# Sequence changes in a minibinder against a Bacillales pullulanase

The target is pullulanase from Bacillales, in a sequence that may be a single domain of the enzyme.

Target sequence: MKITSYEVDKLNDPTGIITGDRYEFLLGLEVPEDDELFDENNSLDLRVILVVEETEARIVQYHFLNRSNGKVLDFGLEDEEEAVVLAFCKEHYNSK

Starting binder sequence, the first parent sequence: NNNNLNSPAGMAALAIIRELRAAFRAGDTDPEAHARKYRDSLSLEFLRPFRIRVTHMKERGEDPRLVRFLFRVKDAMRAVLARQ

Backbone model:
Amino acid sequence: MKITSYEVDKLNDPTGIITGDRYEFLLGLEVPEDDELFDENNSLDLRVILVVEETEARIVQYHFLNRSNGKVLDFGLEDEEEAVVLAFCKEHYNSK
Amino acid sequence: NNNNLNSPAGMAALAIIRELRAAFRAGDTDPEAHARKYRDSLSLEFLRPFRIRVTHMKERGEDPRLVRFLFRVKDAMRAVLARQ
């Protein structure tokens, strides 16, 4: 699984109650043709909500998406995949 | 839709997960041996609902050792399928 593109937005908290900063990522993904996530007829995106507090960042929500139609896919991240996604989001949440 | 849990492949995935759970309880934990045993059931249409069901087991807090074993079997199954 390879992350090939990203968009990131910082989410507002109009209540002021929520601890930490929240970021919404839209990740473009590529997977090998032998991966069960592969579909030759659509490209794969991952929407991620990252929470960043003083000492840590964590993924609190995600969805796999079919890029062509925006439909949510009922896949979950495996531990190794989640580690790759988390590391990427931790590196990029403050990028321009 | 390619991820239908109630499809024939989705129901086959459920049945094989039940067999693998019984094997895990019996200490029969060689993922590659299990993947070869079920090679005639392997396809992307099978692996997708298999993966989804194991992820759901993880989310509802099933035994982490069982969940890890099932993911290792899934990875072995993918490797067997890729050689065909």
């Amino acid at each position: 699984m390879k992350i090939t593109s990203y968009e990131v937005d910082k989410l507002n908290d109009p209540t002021g109650i929520i601890t930490g900063d929240r970021y919404e990522f839209l990740l473009g993904l590529e997977v090998p043709e032998d991966d069960e996530l592969f579909d030759e007829n659509n490209s794969l995106d991952l929407r991620v909500i990252l929470v960043v507090e003083e000492t840590e960042a964590r993924i609190v929500q995600y969805h796999f998406l079919n890029r062509s139609n925006g439909k949510v896919l009922d896949f979950g991240l495996e531990d190794e995949e989640e580690a790759v996604v988390l590391a990427f989001c931790k590196e990029h949440y403050n990028s321009k | 839709n390619n991820n239908n849990l109630n499809s024939p492949a989705g129901m086959a995935a459920l049945a094989i997960i039940r067999e693998l759970r019984a094997a895990f309880r019996a200490g029969d934990t060689d993922p590659e041996a299990h993947a070869r045993k079920y090679r005639d059931s392997l396809s992307l249409e099978f692996l997708r609902p298999f993966r989804i069901r194991v992820t759901h087991m993880k989310e509802r807090g099933e035994d982490p050792r069982l969940v890890r074993f099932l993911f290792r079997v899934k990875d072995a199954m993918r490797a067997v399928l890729a050689r065909q």

Every structure and every binding outcome described here is computed; none has been measured.

## 1. D75N

D75N is predicted to be a large loss for binding relative to the parent sequence, which stays unchanged. Binder Asp75 sits on helix 4, close to target Glu78. Both residues are negatively charged, so the original contact looks unfavorable, and a neutral Asn would be expected to ease it. The prediction runs the other way. The model gives no dependable placement for Asn75, and the known contacts do not explain the result.

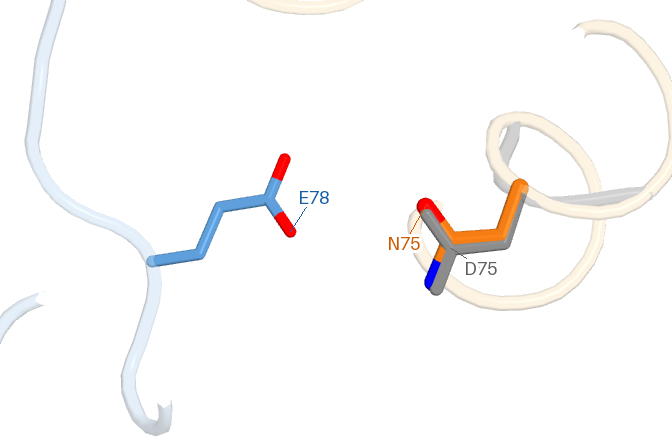
Close-up of D75N laid onto the parent pose, with the old side chain in gray, the new one in orange and target Glu78 in blue. Throughout, dashed lines are the polar contacts of just the one model drawn; the text goes by what most predictions agree on, which may be fewer bonds.

## 2. R51F

Binding with R51F worsens greatly in the model, and the parent sequence is kept. Binder Arg51, on helix 3, is heavily engaged with the target. It forms salt bridges with target Glu36, Glu78 and Glu81, hydrogen-bonds to the backbone of target Gly76, and packs against target Glu36, Leu37, Phe75 and Glu78. Phe51 has no reliable modelled position, so its own contacts cannot be read. A likely reason for the loss is charge: Phe is neutral and cannot form salt bridges with the three target acids.

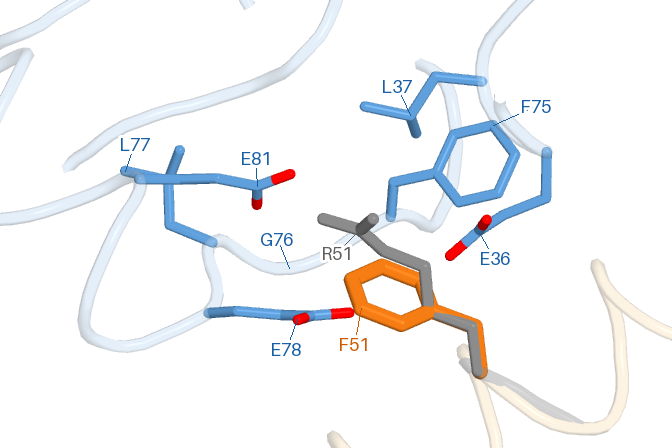
Close-up of R51F laid onto the parent pose, with target Glu36, Leu37, Phe75, Gly76, Leu77, Glu78 and Glu81.

## 3. N3V/R83A

The target bound by the N3V/R83A variant is predicted to associate more readily than with the parent sequence. Both replacements are carried forward. Binder residue 3 lies in the N-terminal loop, where Asn3 has no lasting contact with the target; Val3 makes a light one with target Phe75. Binder residue 83, near the end of helix 4, has no steady target contact before or after the change. Elsewhere, the hydrogen bond from binder His56 to target Asp74 is lost. The nonpolar Val may suit the aromatic Phe75 better than the polar Asn does, but the two replacements are not tested apart, so the gain cannot be assigned to either.

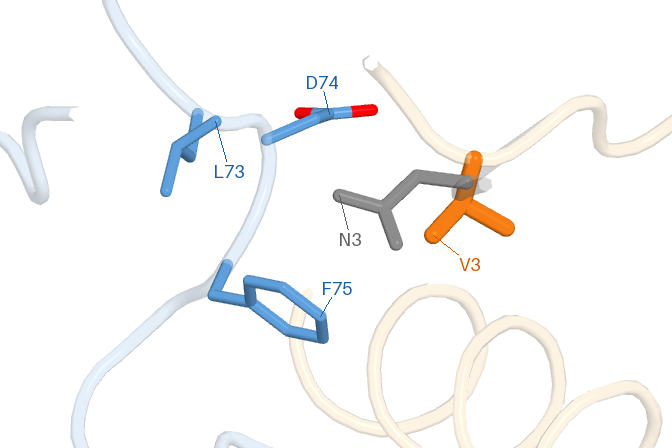
Close-up of N3V, with target Leu73, Asp74 and Phe75.

## 4. R68K

The binder is changed by R68K, and what is expected to follow for binding is enhancement over the parent sequence. The replacement joins N3V and R83A in the new parent. Binder residue 68 is on helix 4 and has no steady contact with the target as Arg or as Lys. Both side chains are positively charged, so the change in character is small. The one listed difference at the interface is a loss: binder Leu44 no longer packs against target Glu36. The contacts therefore leave this gain unexplained.

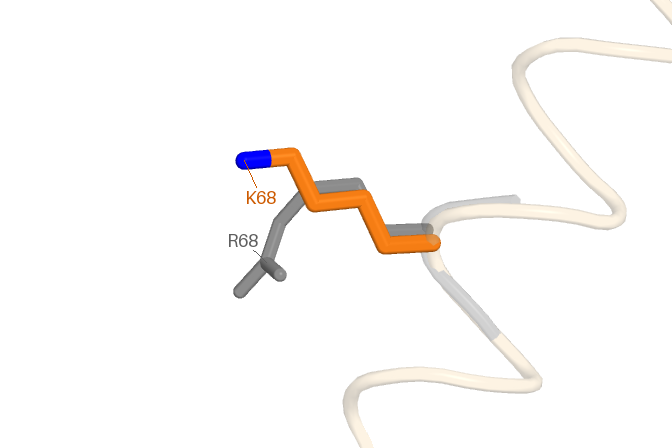
Close-up of R68K, where no target residue is close enough to be drawn.

## 5. D75N

Once the D75N variant is considered again, now in the updated parent sequence, binding of the binder to the target is expected to decrease greatly. The parent keeps Asp75. As before, the binder's Asp75 lies near the like-charged target Glu78, and the model does not settle on a trustworthy position for Asn75. The same replacement thus has the same large predicted cost in two backgrounds. Relief of charge repulsion is evidently not what decides the outcome, and the contacts do not show what does.

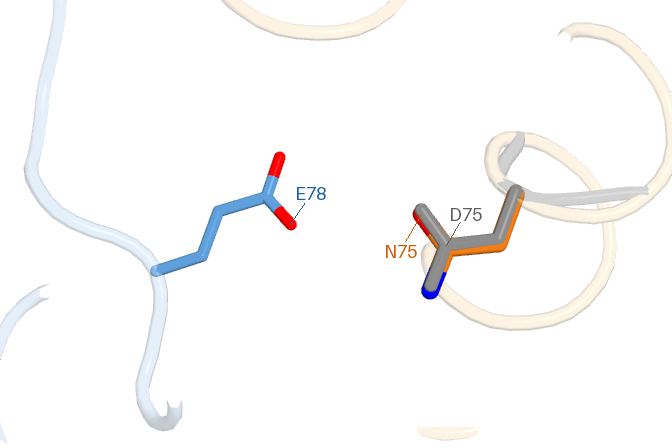
Close-up of D75N laid onto the parent pose, with target Glu78.

## 6. R51K/K58E

In silico, R51K/K58E should lower affinity for the target by a large margin, so neither replacement is kept. In the parent sequence, binder Arg51 forms salt bridges with target Asp35, Glu36, Glu78 and Glu81, while binder Lys58, also on helix 3, pairs with target Asp79. Neither new side chain has a dependable modelled placement. Lys51 keeps its positive charge, whereas Glu58 puts a negative charge where the partner is the negative Asp79. That reversal is a plausible contributor, but the paired change does not show how much of the loss comes from each position.

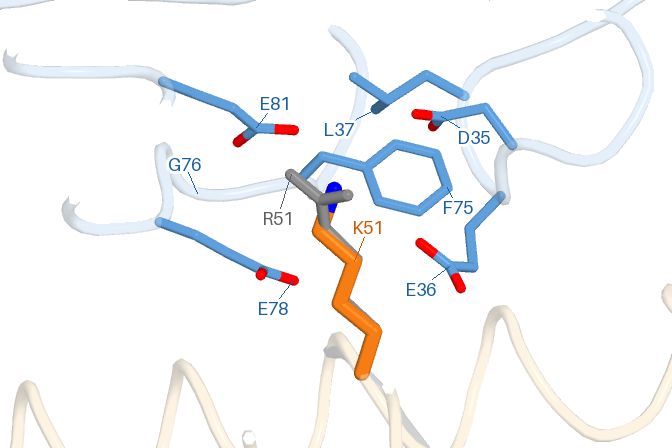
Close-up of R51K laid onto the parent pose, with target Asp35, Glu36, Leu37, Phe75, Gly76, Glu78 and Glu81.

## 7. I52Y

I52Y is predicted to be a large loss for binding, and the parent sequence retains Ile52. This helix 3 residue of the binder packs against target Asp74 and Phe75. Tyr52 still packs against Asp74 but gives up Phe75. The binder's Asn2 also loses its hydrogen bond to the backbone of target Asp74. New contacts appear elsewhere: binder Lys58 reaches the backbone of target Leu77 and forms a salt bridge with target Glu82, and binder Glu59 hydrogen-bonds to target Tyr62. These do not offset the predicted loss. The larger, more polar Tyr may simply fit this spot less well than the compact Ile.

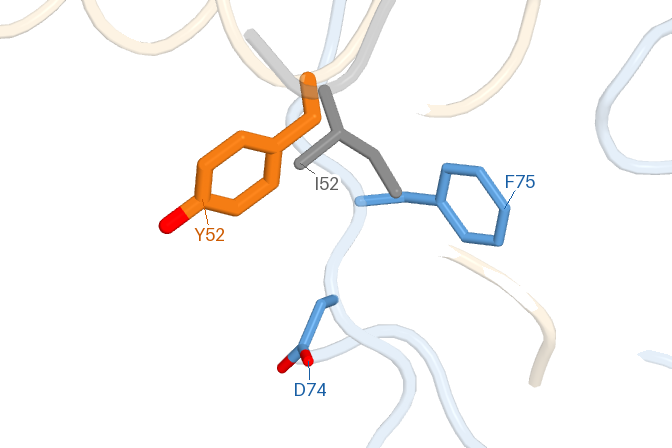
Close-up of I52Y, with target Asp74 and Phe75.

## 8. F71M/A79E

Binding with F71M/A79E is predicted to worsen relative to the parent sequence, which therefore stands. Both positions are on helix 4 of the binder. Phe71 packs against target Glu78, and Met71 does the same. Residue 79 has no steady target contact as Ala or as Glu. Two contacts are even gained elsewhere: binder Leu44 packs against target Glu36, and binder Lys58 forms a salt bridge with target Glu82. The contact changes do not account for the loss, and the two replacements are not separated.

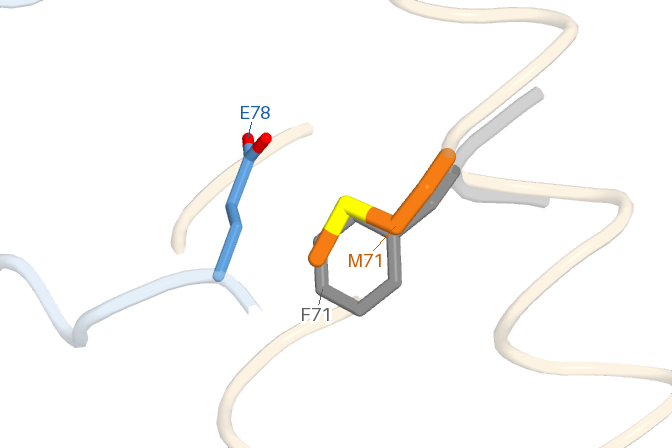
Close-up of F71M, with target Glu78.

## 9. F46L/F71E

The target bound by the F46L/F71E variant is predicted to associate far less readily than with the parent sequence, and both Phe residues remain. Binder Phe46, on helix 3, has no steady contact with the target; binder Phe71, on helix 4, packs against target Glu78. The model places neither new side chain with confidence. Glu71 would bring a negative charge towards the negative Glu78, which may well be unfavorable. The contribution of F46L remains unknown.

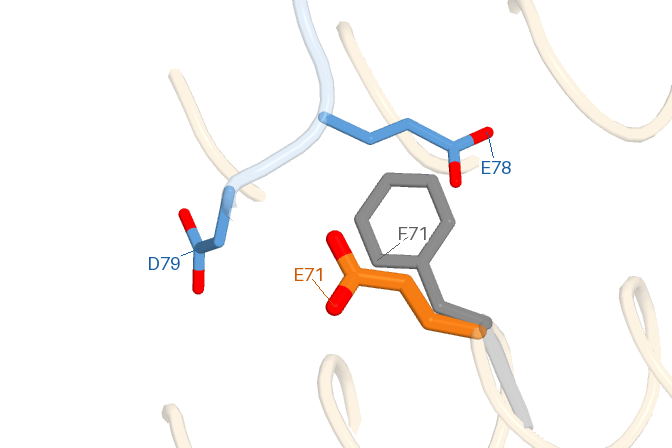
Close-up of F71E laid onto the parent pose, with target Glu78 and Asp79.

## 10. P31V/H34L

The binder is changed by P31V/H34L, and what is expected to follow for binding is no net effect. The parent sequence is left as it was. Both positions are on helix 2 of the binder, and neither has a steady target contact before or after replacement. The result fits their place outside the modelled interface.

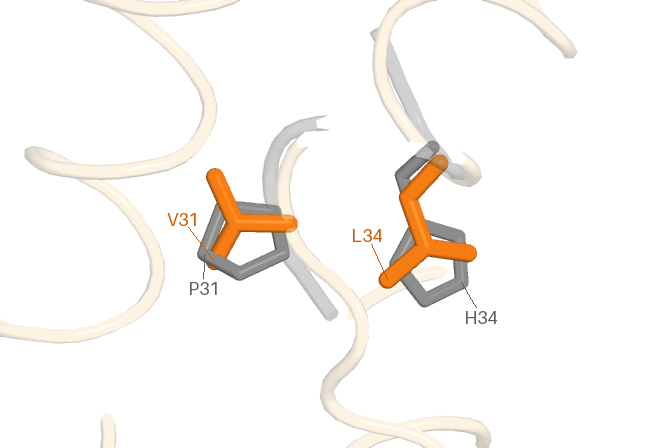
Close-up of P31V and H34L, where no target residue is close enough to be drawn.

## 11. K74V

Once the K74V variant is considered, binding of the binder to the target is expected to decrease greatly relative to the parent sequence, which keeps Lys74. This helix 4 residue of the binder forms salt bridges with target Glu36 and Glu78 and also packs against Glu36. Val74 has no reliable modelled position. The probable reason for the loss is that the neutral Val cannot form a salt bridge with either acid.

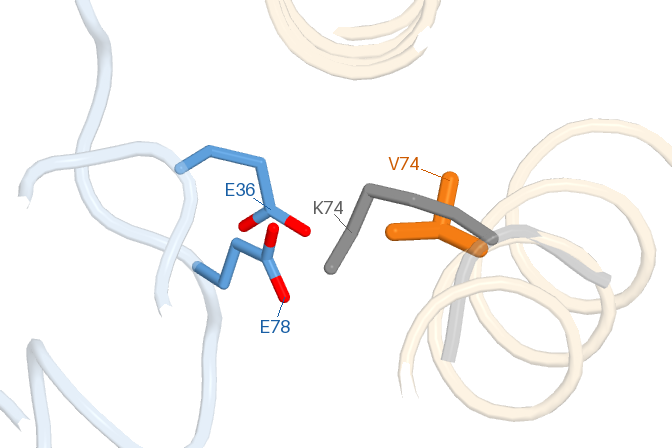
Close-up of K74V laid onto the parent pose, with target Glu36 and Glu78.

## 12. L47A/D75E

In silico, L47A/D75E should lower affinity for the target substantially, and the parent sequence is unchanged. Binder Leu47, on helix 3, touches target Glu36 only lightly, and so does Ala47. On helix 4, Glu75 keeps both the negative charge of Asp75 and its closeness to target Glu78. Binder Lys58 and Glu59 gain contacts with target Leu77, Glu82 and Tyr62, yet the prediction is still poor. The contacts offer no clear reason, and the loss cannot be divided between the two replacements.

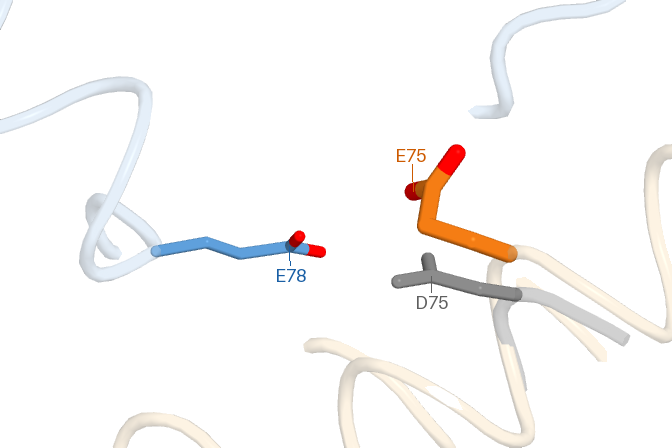
Close-up of D75E, with target Glu78.

## 13. K58I/R78K

K58I/R78K is predicted to be a large loss for binding, so the parent sequence keeps both residues. Binder Lys58 pairs with target Asp79. Binder Arg78, on helix 4, forms salt bridges with target Asp35 and Glu36 and packs against Asp35. Neither replacement is placed dependably. Ile58 is neutral and cannot pair with Asp79, which may contribute; Lys78 retains its positive charge, and its separate effect is not known.

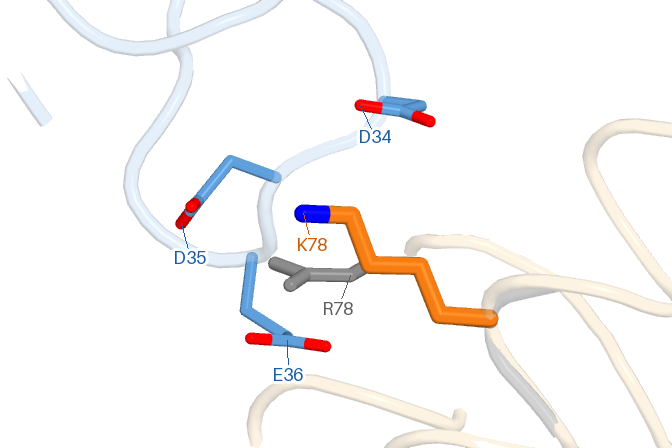
Close-up of R78K laid onto the parent pose, with target Asp34, Asp35 and Glu36.

## 14. F71Y/R78W

Binding with F71Y/R78W worsens greatly in the model, and neither replacement is carried forward. In the parent sequence, binder Phe71 packs against target Glu78, while binder Arg78 forms salt bridges with target Asp35 and Glu36. The modelled positions of Tyr71 and Trp78 are too uncertain to interpret. Trp78 lacks the positive charge needed for those salt bridges, a likely part of the problem, although the effect of F71Y is not isolated.

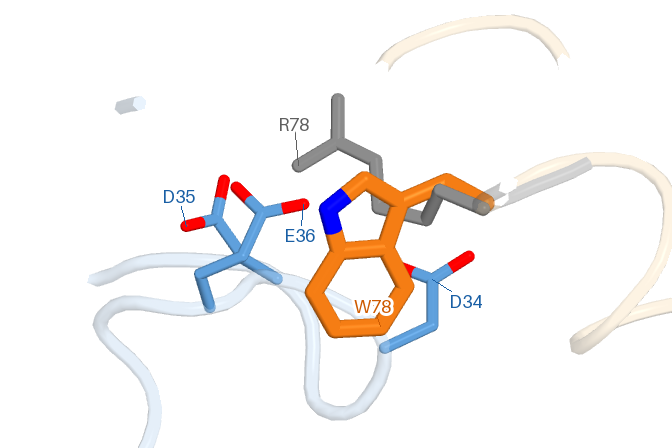
Close-up of R78W laid onto the parent pose, with target Asp34, Asp35 and Glu36.

## 15. R51F/F71A

The target bound by the R51F/F71A variant is predicted to associate far less readily than with the parent sequence, which is retained. Binder Arg51 provides salt bridges to target Asp35, Glu36, Glu78 and Glu81, and binder Phe71 packs against target Glu78. No confident placement is available for either new residue. The loss of positive charge at position 51 is again a plausible factor, in line with the large loss predicted for R51F alone in the starting sequence. What F71A adds cannot be told.

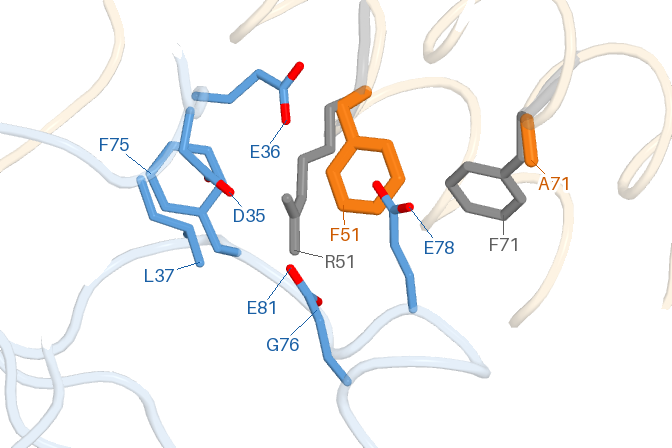
Close-up of R51F and F71A laid onto the parent pose, with target Asp35, Glu36, Leu37, Phe75, Gly76, Glu78 and Glu81.

## 16. F71R/A82I

The binder is changed by F71R/A82I, and what is expected to follow for binding is enhancement over the parent sequence. Both helix 4 replacements are carried forward. Arg71 still packs against target Glu78 and adds salt bridges with target Glu78 and Asp79. Ile82 packs against target Asp34, which Ala82 only grazes. There is some exchange nearby: binder Arg51 loses its salt bridge with Glu78, and binder Arg78 loses the one with Asp35 but packs against Glu36. A positive charge at position 71 suits the acidic surface there and may help, but the two replacements share the credit.

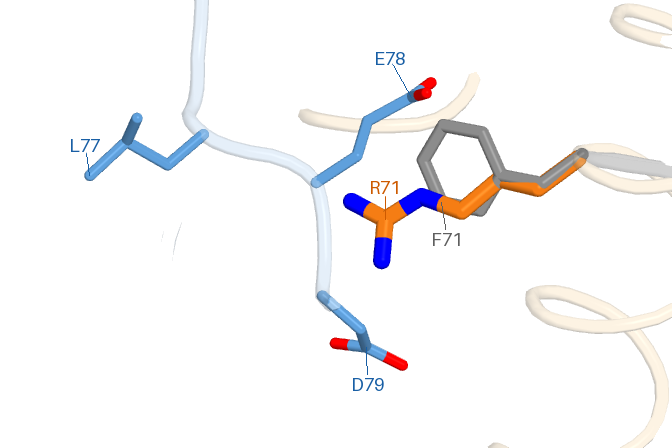
Close-up of F71R, with target Leu77, Glu78 and Asp79.

## 17. L47I

Once the L47I variant is considered, binding of the binder to the target is expected to decrease relative to the parent sequence, and Leu47 stays. On helix 3 of the binder, Ile47 packs more fully against target Glu36 than Leu47 does. Binder Leu44 also gains packing against Glu36, and binder Arg78 regains its salt bridge with target Asp35 while losing its packing against Glu36. Most of these changes look favorable, so the contacts do not explain the predicted loss.

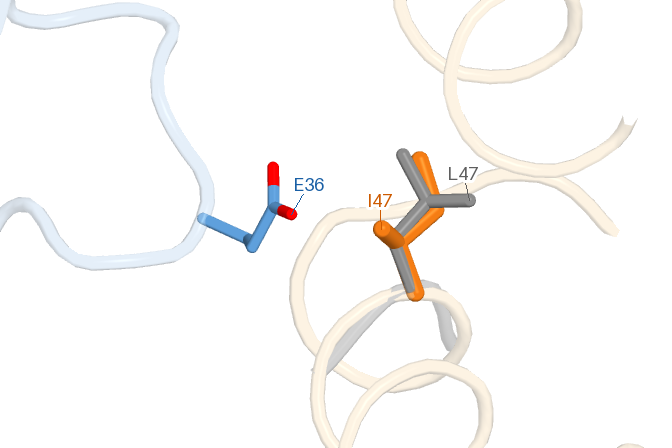
Close-up of L47I, with target Glu36.

## Final sequence

The best design overall is the F71R/A82I variant, which also carries N3V, R83A and R68K. Its predicted binding is far better than that of the starting sequence.

Final binder sequence: NNVNLNSPAGMAALAIIRELRAAFRAGDTDPEAHARKYRDSLSLEFLRPFRIRVTHMKERGEDPRLVKFLRRVKDAMRAVLIAQ

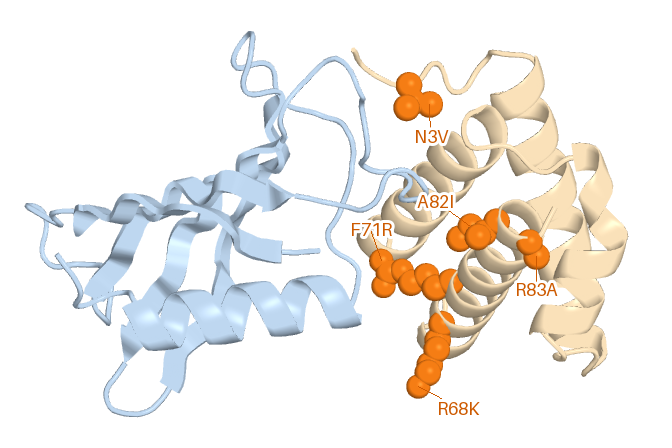
The whole final complex, with the target in pale blue, the binder in pale orange and the side chains that differ from the start as orange spheres.

## What this target wants from a binder

The target presents an acidic surface built from Asp34, Asp35, Glu36, Glu78, Asp79 and Glu81, with Phe75 beside it. The predictions favor a binder that meets the acids with positive side chains on helices 3 and 4.

Arg51 is the most connected of these, and replacing it with Phe is predicted to be very costly. Lys74 also needs its positive charge, as the large loss with Val suggests. Lys58 and Arg78 are best left alone, though their replacements were only tried in pairs. At position 71, Arg appears in the best design, while Met, Glu, Tyr and Ala all appear in weaker predicted variants; each came with a second change, so the preference for Arg is likely rather than proven.

Near target Phe75, the predictions favor compact nonpolar side chains. Ile52 is preferred to Tyr, and Val3 accompanies a gain, as does Ile82 beside target Asp34.

Two positions call for caution without a clear explanation. Asp75 is best kept despite its closeness to Glu78, since Asn is predicted to be much worse in both backgrounds. Leu47 is preferred to Ile, even though Ile makes more contact. Positions away from the interface can be neutral, as P31V/H34L suggests, but R68K shows that they can also matter. What to avoid, above all, is removing positive charge opposite the target's acids, or judging a replacement by its contacts alone.